The target is a plasmid stabilization system protein from Myxococcales.

Target sequence: MARGRLIWSTGALADLQEIADYIALDKPDAAGRWAKVLAAMAEQAAELPFAGRRVPEFARDDVREVIKRGYRVVYQVGDERVVIYAVSEGHRRLPVDILDR

Starting minibinder: MSKYEKIKEPIREIFDDPDISLEIKVPLLIAFAAAVAKRNPEKREEIIEASTELAEGLLELDEGENEEEIKQKIKKLIKIIEEALEELEKKEQ

Co-folded model of the target and the binder:
Amino acid sequence: MARGRLIWSTGALADLQEIADYIALDKPDAAGRWAKVLAAMAEQAAELPFAGRRVPEFARDDVREVIKRGYRVVYQVGDERVVIYAVSEGHRRLPVDILDR
Amino acid sequence: MSKYEKIKEPIREIFDDPDISLEIKVPLLIAFAAAVAKRNPEKREEIIEASTELAEGLLELDEGENEEEIKQKIKKLIKIIEEALEELEKKEQ
């Protein structure tokens, strides 16, 4: 069962809050598109975990990314769950410690 | 369409969509709730309480047995968020 539950790391939850802080009230036209795009990306990570690309910085088969509409979702594929470790907007680089958050 | 309606409409579309799992809906909603609470101190305590109830409910979710209870907590938090946004709109008038 390669696709169990979808889990968000503490760091990924913080990433969501950061993005929500500057989009939801400061860029209202983007708020709805942002939420829909991220929901679709998370669903793809959970349903088709190995369709994501390997993350260049880590070169591990079990760490994947989905990039869509200027957003990047980084996740790890486990035996019975997928864990989202980072969410970033295209203007941000990935933290070097994303798997440790 | 006011900017607050531009925020509220997409939130309802996503959280009313039955095909999006609770494991996706809840983190997104709590992130929005936190952003709104930061900007509306008068609603902050109410938002935090509703967000905590929702997060605790999801942690207790066991194979869908209390899924309807979680959906009701989502609706409660959305209503509070919408009220908080309306108060922010009034302050900007």

Every structure and binding outcome here comes from computational prediction rather than measurement.

We begin with F32S and R39N, both in the binder's second helix, and predicted affinity turns out far lower. Phe32 lies against the target's Ala24 and Trp34, whereas serine only grazes Ala20 and Trp34. Asn39 still reaches the target's Leu25 but lacks arginine's salt bridge to Asp26. Losing a buried aromatic ring is a plausible cause, though we cannot separate it from losing the charge. The starting sequence remains our working design.

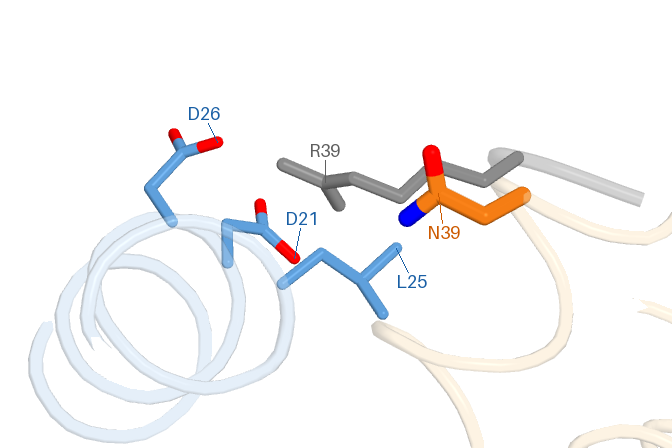
R39N near the target's Asp21, Leu25 and Asp26, with the old side chain in gray, the new one in orange and target residues in blue. Here and below, any dashes link polar atoms that lie close in one sampled model; the text follows the consensus of the predictions, so the two can differ.

The next candidate, L28H, brings a predicted loss of affinity. The binder's Leu28, also in helix 2, sits among the target's Leu16, Trp34, Leu38 and Ala39. Histidine keeps most of these neighbors and trades Trp34 for Trp8, but a polar ring probably suits such greasy surroundings less well. We keep leucine.

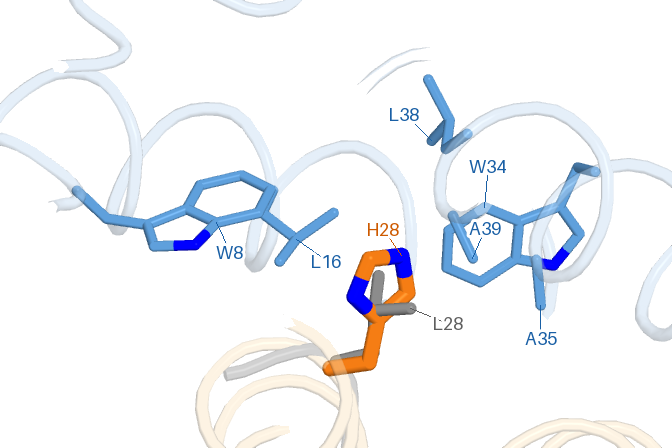
L28H among the target's Trp8, Leu16, Trp34, Leu38 and Ala39.

After I14W and A31D, the binder is expected to hold the target much more loosely than the working design does. Ile14, in helix 1, rests on the target's Ala35, and Ala31, in helix 2, on its Leu16. The candidate has no reliable bound arrangement, so we have no new contacts to read. Added bulk at the first site or a buried charge at the second could be responsible, and we take neither forward.

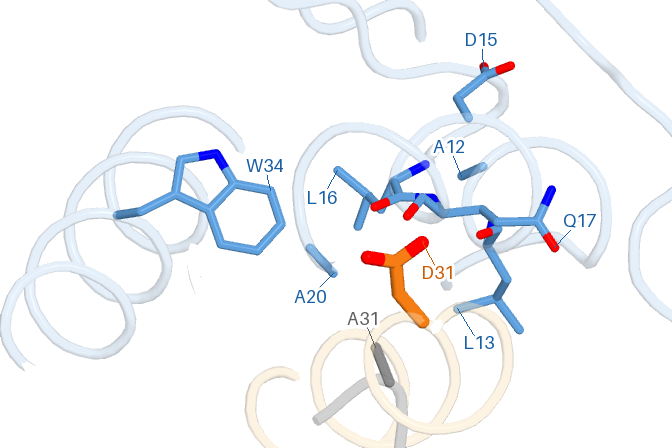
A31D with the target's Leu13, Leu16, Gln17, Ala20 and Trp34.

The candidate with E23L and P27A, early in helix 2, is also predicted to bind far less tightly. The binder's Glu23 makes a backbone hydrogen bond to Trp8 in a target strand, while Leu23 lacks that bond and merely brushes Leu6 and Trp8. Shrinking the binder's Pro27 to alanine keeps its contact with Trp8 but gives up the target's Leu13. Leucine has the same backbone groups as glutamate, so the missing bond suggests that this end of the helix has shifted. Both substitutions are dropped.

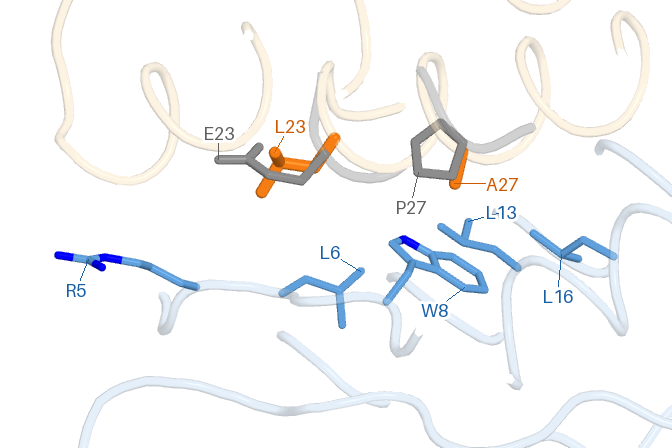
P27A and E23L beside the target's Leu6, Trp8 and Leu13.

The binder bearing I20M and A34Q outperforms the working design in the prediction. Ile20, in the loop before helix 2, hardly reaches the target's Ala39, and the longer, flexible methionine settles against it. In helix 2, Gln34 likewise turns alanine's glancing approach to the target's Gln17 into a real contact. The binder's Lys3 and Glu23 also gain hydrogen bonds to the target backbone, at Leu25 and Gly4 respectively. Extra reach at the margins seems to help, although neither substitution can claim the credit alone. Both enter the working design.

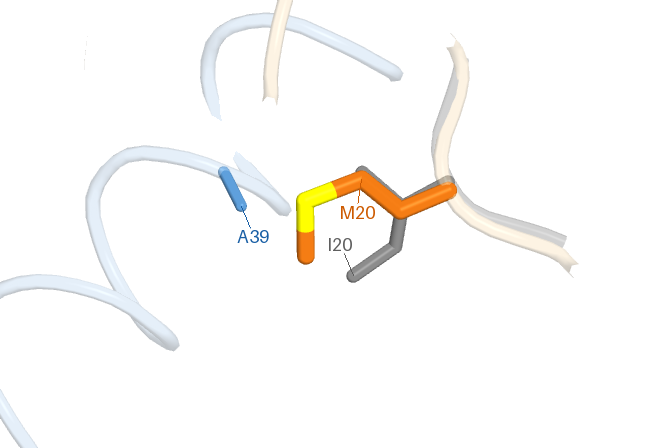
I20M next to the target's Ala39.

According to the model, I30T leaves binding essentially unaffected. At this position in the binder's helix 2, isoleucine and threonine both just skim the target's Gln17, so a change in polarity probably has little to act on. We stay with isoleucine.

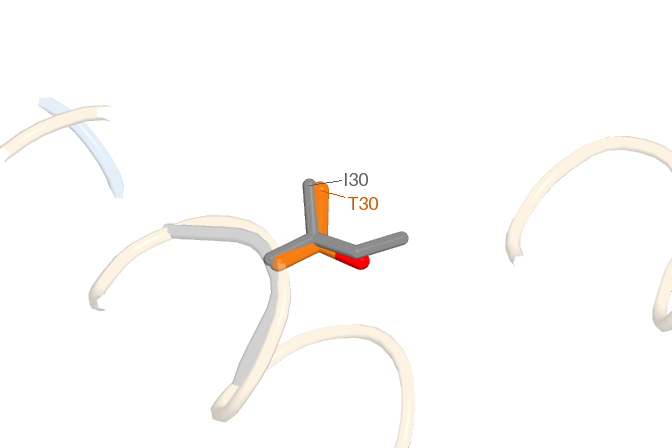
I30T, with no target residue close enough to be drawn.

With I7L and Q34M, predicted affinity is again about unchanged. In the binder's helix 1, Ile7 touches the target's Leu25 and Pro28, and leucine touches Ala24 and Pro28 instead. Met34 meets the target's Gln17 just as glutamine does, which suggests that the binder's amide is dispensable there. The working design stands.

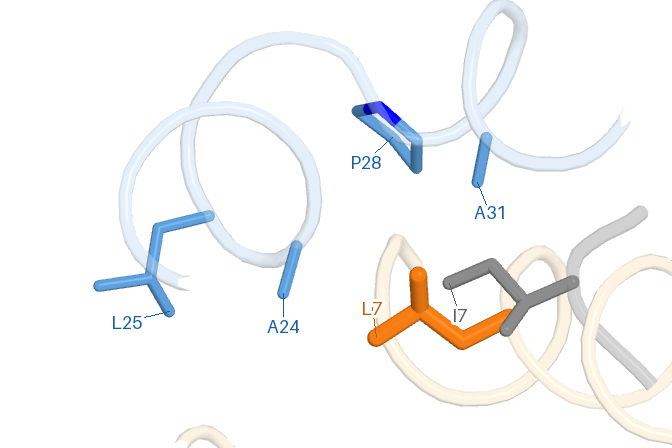
I7L among the target's Ala24, Leu25, Pro28 and Ala31.

The pairing of K3M and R39L yields predicted parity. Near the start of helix 1, Met3 keeps lysine's contact with the target's Pro28 but loses the hydrogen bond to the Leu25 backbone. The binder's Leu39 still leans on Leu25, without a salt bridge to Asp26. That bridge therefore looks expendable, which points toward Phe32 as the costlier loss in our first candidate. We adopt neither substitution.

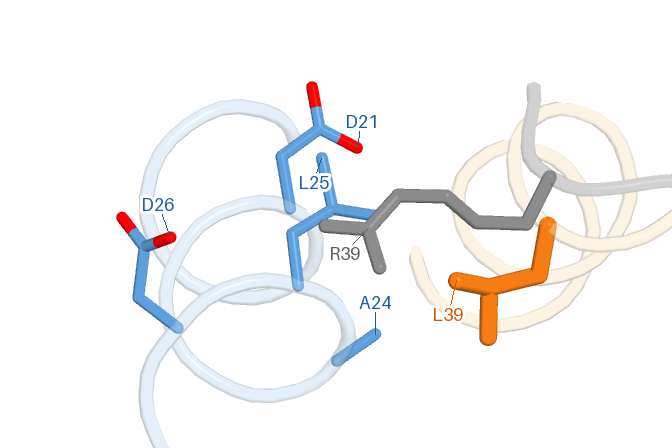
R39L near the target's Asp21, Ala24, Leu25 and Asp26.

After I7M, the binder is expected to hold on about as tightly as before. Methionine covers the same target residues as isoleucine, Leu25 and Pro28, and the loss of a nearby salt bridge from the binder's Lys6 to the target's Asp29 has no evident cost. This site appears to accept several hydrophobic shapes, and Ile7 stays.

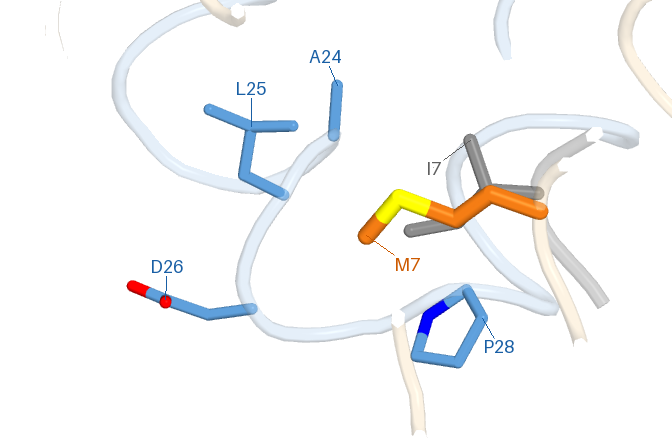
I7M beside the target's Ala24, Leu25, Asp26 and Pro28.

Moving to helices 3 and 4, the candidate with L61D and E67S is predicted to bind about as well as the working design. The binder's Leu61 lies against the target's Arg3, and its Glu67 forms a salt bridge with that same arginine. Neither replacement keeps a steady contact, but the binder's Glu23 picks up a bridge to Arg3. That may compensate, or this target loop may simply contribute little. Nothing is carried forward.

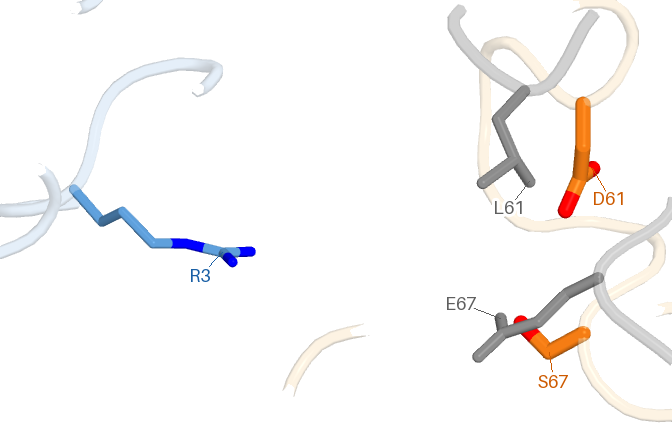
L61D and E67S with the target's Arg3.

The binder bearing L28I and R39E underperforms the working design in the model. Isoleucine, which branches closer to the backbone than leucine, keeps the target's Trp34 and Ala39 but loses Leu16 and Leu38. The binder's Glu39 retains contact with Leu25 while putting a negative charge where arginine pairs with the target's Asp26. Poorer fit, charge repulsion or both could explain the decline, so we keep Leu28 and Arg39.

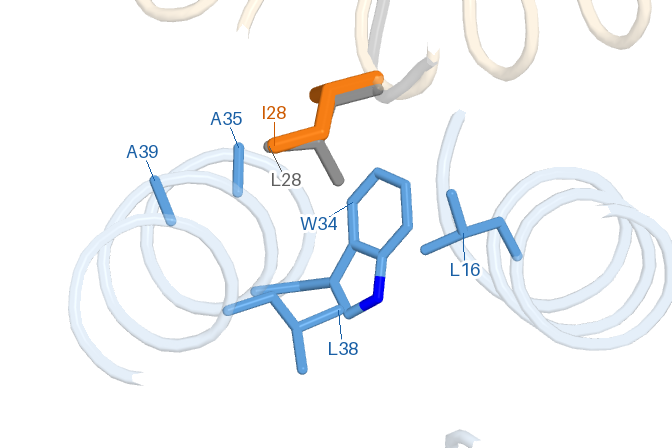
L28I among the target's Leu16, Trp34, Ala35, Leu38 and Ala39.

According to the model, D62Q increases binding. In the binder's helix 3, Asp62 makes only faint contact with the target's Arg3 and Gly4, whereas glutamine hydrogen-bonds to the backbone of Leu6. It is longer than aspartate and can donate a hydrogen bond, which probably suits the exposed edge of a strand. Contacts also shift in helix 1, where Lys3 trades its bond to the target's Leu25 backbone for a salt bridge to Asp26, and Tyr4 comes to rest on Leu25. Here the gain belongs to a single substitution, and Gln62 joins the working design.

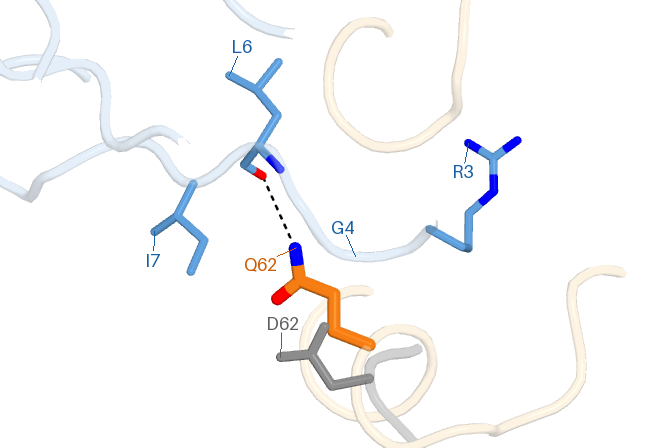
D62Q alongside the target's Arg3, Gly4, Leu6 and Ile7.

Predicted affinity following K3Y and K6T, both in helix 1, turns out much lower. Tyr3 hydrogen-bonds to the backbone of the target's Ala24 and Leu25 but gives up lysine's bridge to Asp26. Thr6 no longer reaches the target's Pro28, as Lys6 does. The binder's Tyr4 and Ile7 also lose hold of Leu25, so the pair may unseat the helix from this patch. We retain both lysines.

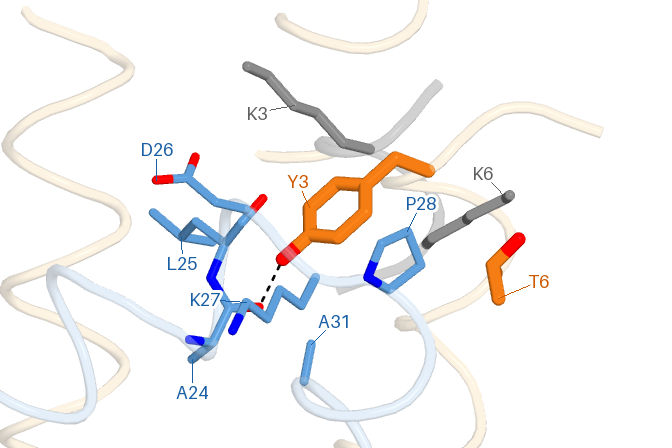
K3Y and K6T near the target's Ala24, Leu25, Asp26 and Pro28.

A31N gives a large predicted loss. Where the binder's Ala31 simply rests on the target's Leu16, asparagine hydrogen-bonds to the Leu16 backbone and to Trp34, and touches Ile23. That sounds attractive, but the binder's Lys3 loses its salt bridge and its contacts with Leu25 and Pro28. The likely reading is that fitting a larger, polar group here disturbs the wider interface by more than the new bonds repay. Alanine stays.

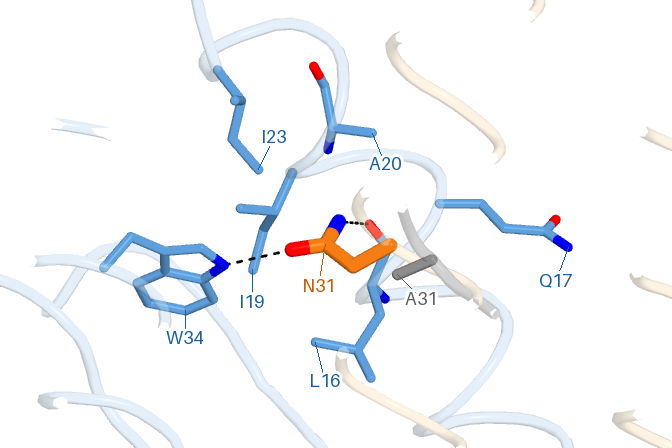
A31N among the target's Leu16, Ala20, Ile23 and Trp34.

After A31R, the binder is likewise expected to hold on far more loosely. Arginine lies against the target's Ala20 instead of Leu16, and the binder's Lys3, Tyr4 and Ile7 each lose a target contact. Aspartate, asparagine and arginine have now all appeared at position 31 in much weaker predictions, the last two on their own. Their charges differ, so the shared problem is probably size, polarity or both, and we again keep alanine.

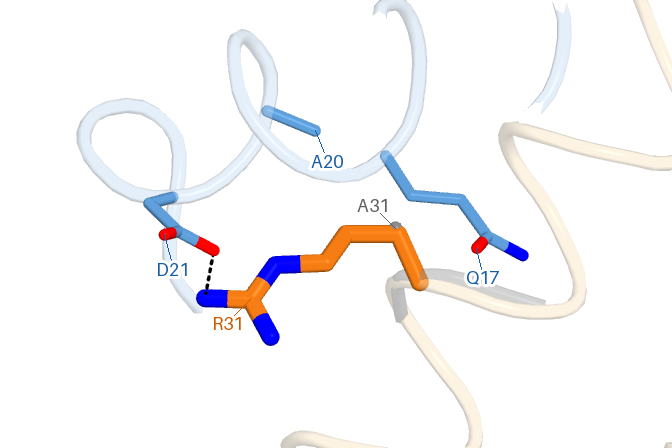
A31R near the target's Gln17, Ala20 and Asp21, with the old binder laid onto the new pose.

The candidate with I7R and L28F is predicted to bind less tightly than the working design. The binder's Arg7 keeps the target's Leu25 and Pro28 and adds a hydrogen bond to the Leu25 backbone, but lets go of Ala24. Leu28 by now contacts only the target's Trp34, while phenylalanine also reaches Trp8, Leu16, Ala35, Leu38 and Ala39. These richer contacts do not explain the decline. The ring may crowd the site, or arginine may disrupt helix 1, where Lys3 and Tyr4 lose target contacts. Both are set aside.

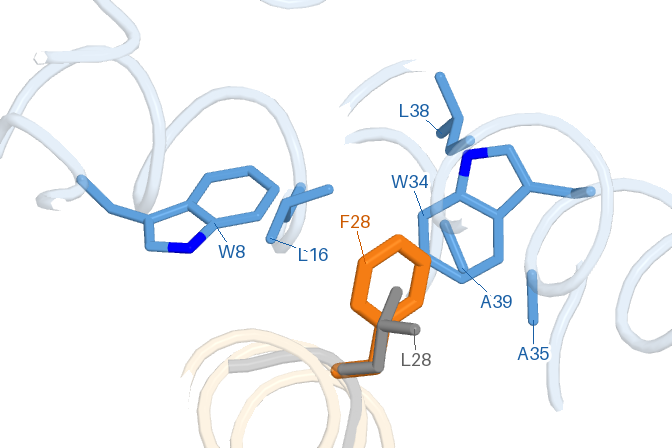
L28F among the target's Trp8, Leu16, Trp34, Ala35, Leu38 and Ala39.

The binder bearing E23V performs like the working design in the prediction. Valine gives up glutamate's salt bridge to the target's Arg3, gains contact with Leu6 and preserves the backbone hydrogen bond to Trp8. Compared with the earlier E23L and P27A pair, this suggests that backbone placement matters more here than the acidic side chain. We keep Glu23.

The best design overall thus carries I20M, A34Q and D62Q. It is predicted to bind better than the starting sequence, with a confidently modelled interface.

Final sequence: MSKYEKIKEPIREIFDDPDMSLEIKVPLLIAFAQAVAKRNPEKREEIIEASTELAEGLLELQEGENEEEIKQKIKKLIKIIEEALEELEKKEQ

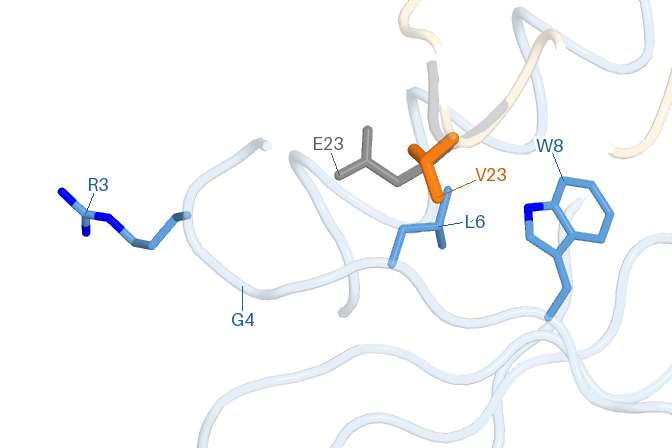
E23V beside the target's Arg3, Gly4, Leu6 and Trp8.



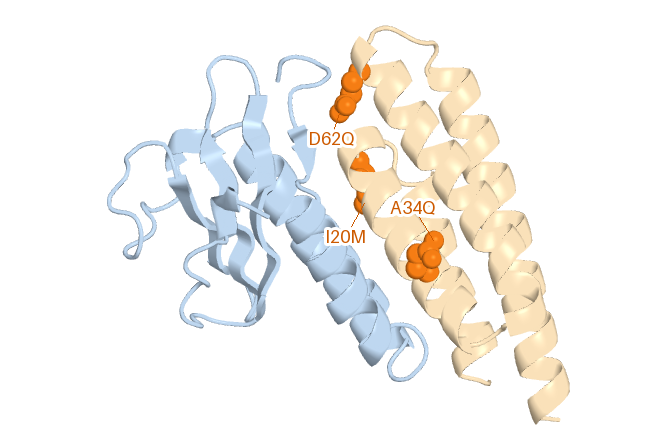
The final complex, with the target in pale blue, the binder in pale orange and the side chains changed by I20M, A34Q and D62Q as orange spheres.

So what does this target want? The predictions favor a closely fitted, nonpolar face on the binder's helix 2: a small Ala31 against the target's Leu16, with Leu28 and Phe32 against Trp34. They also favor the arrangement in which the binder's Pro27 meets Trp8 and Leu13 and the backbone of residue 23 bonds to Trp8. Support for Phe32 and Pro27 comes only from paired substitutions, and the binder's Ile24, which touches the target's Leu6, Ala39, Ala42 and Glu43, is untested.

Around that core, the predictions favor side chains with enough reach: Gln62 to bond with the target's Leu6 backbone, and Met20 with Gln34 to meet its Ala39 and Gln17. Helix 1 is best modelled lying along the target's Ala24 to Pro28, with a hydrophobic residue at position 7 and with Lys3 and Lys6 not both replaced. Binder positions 30, 61 and 67 look permissive, and several peripheral salt bridges seem optional. The predictions argue against larger polar or charged residues at 31, against changing the shape or polarity of Leu28, and against trusting new contacts that come at the expense of the existing fit.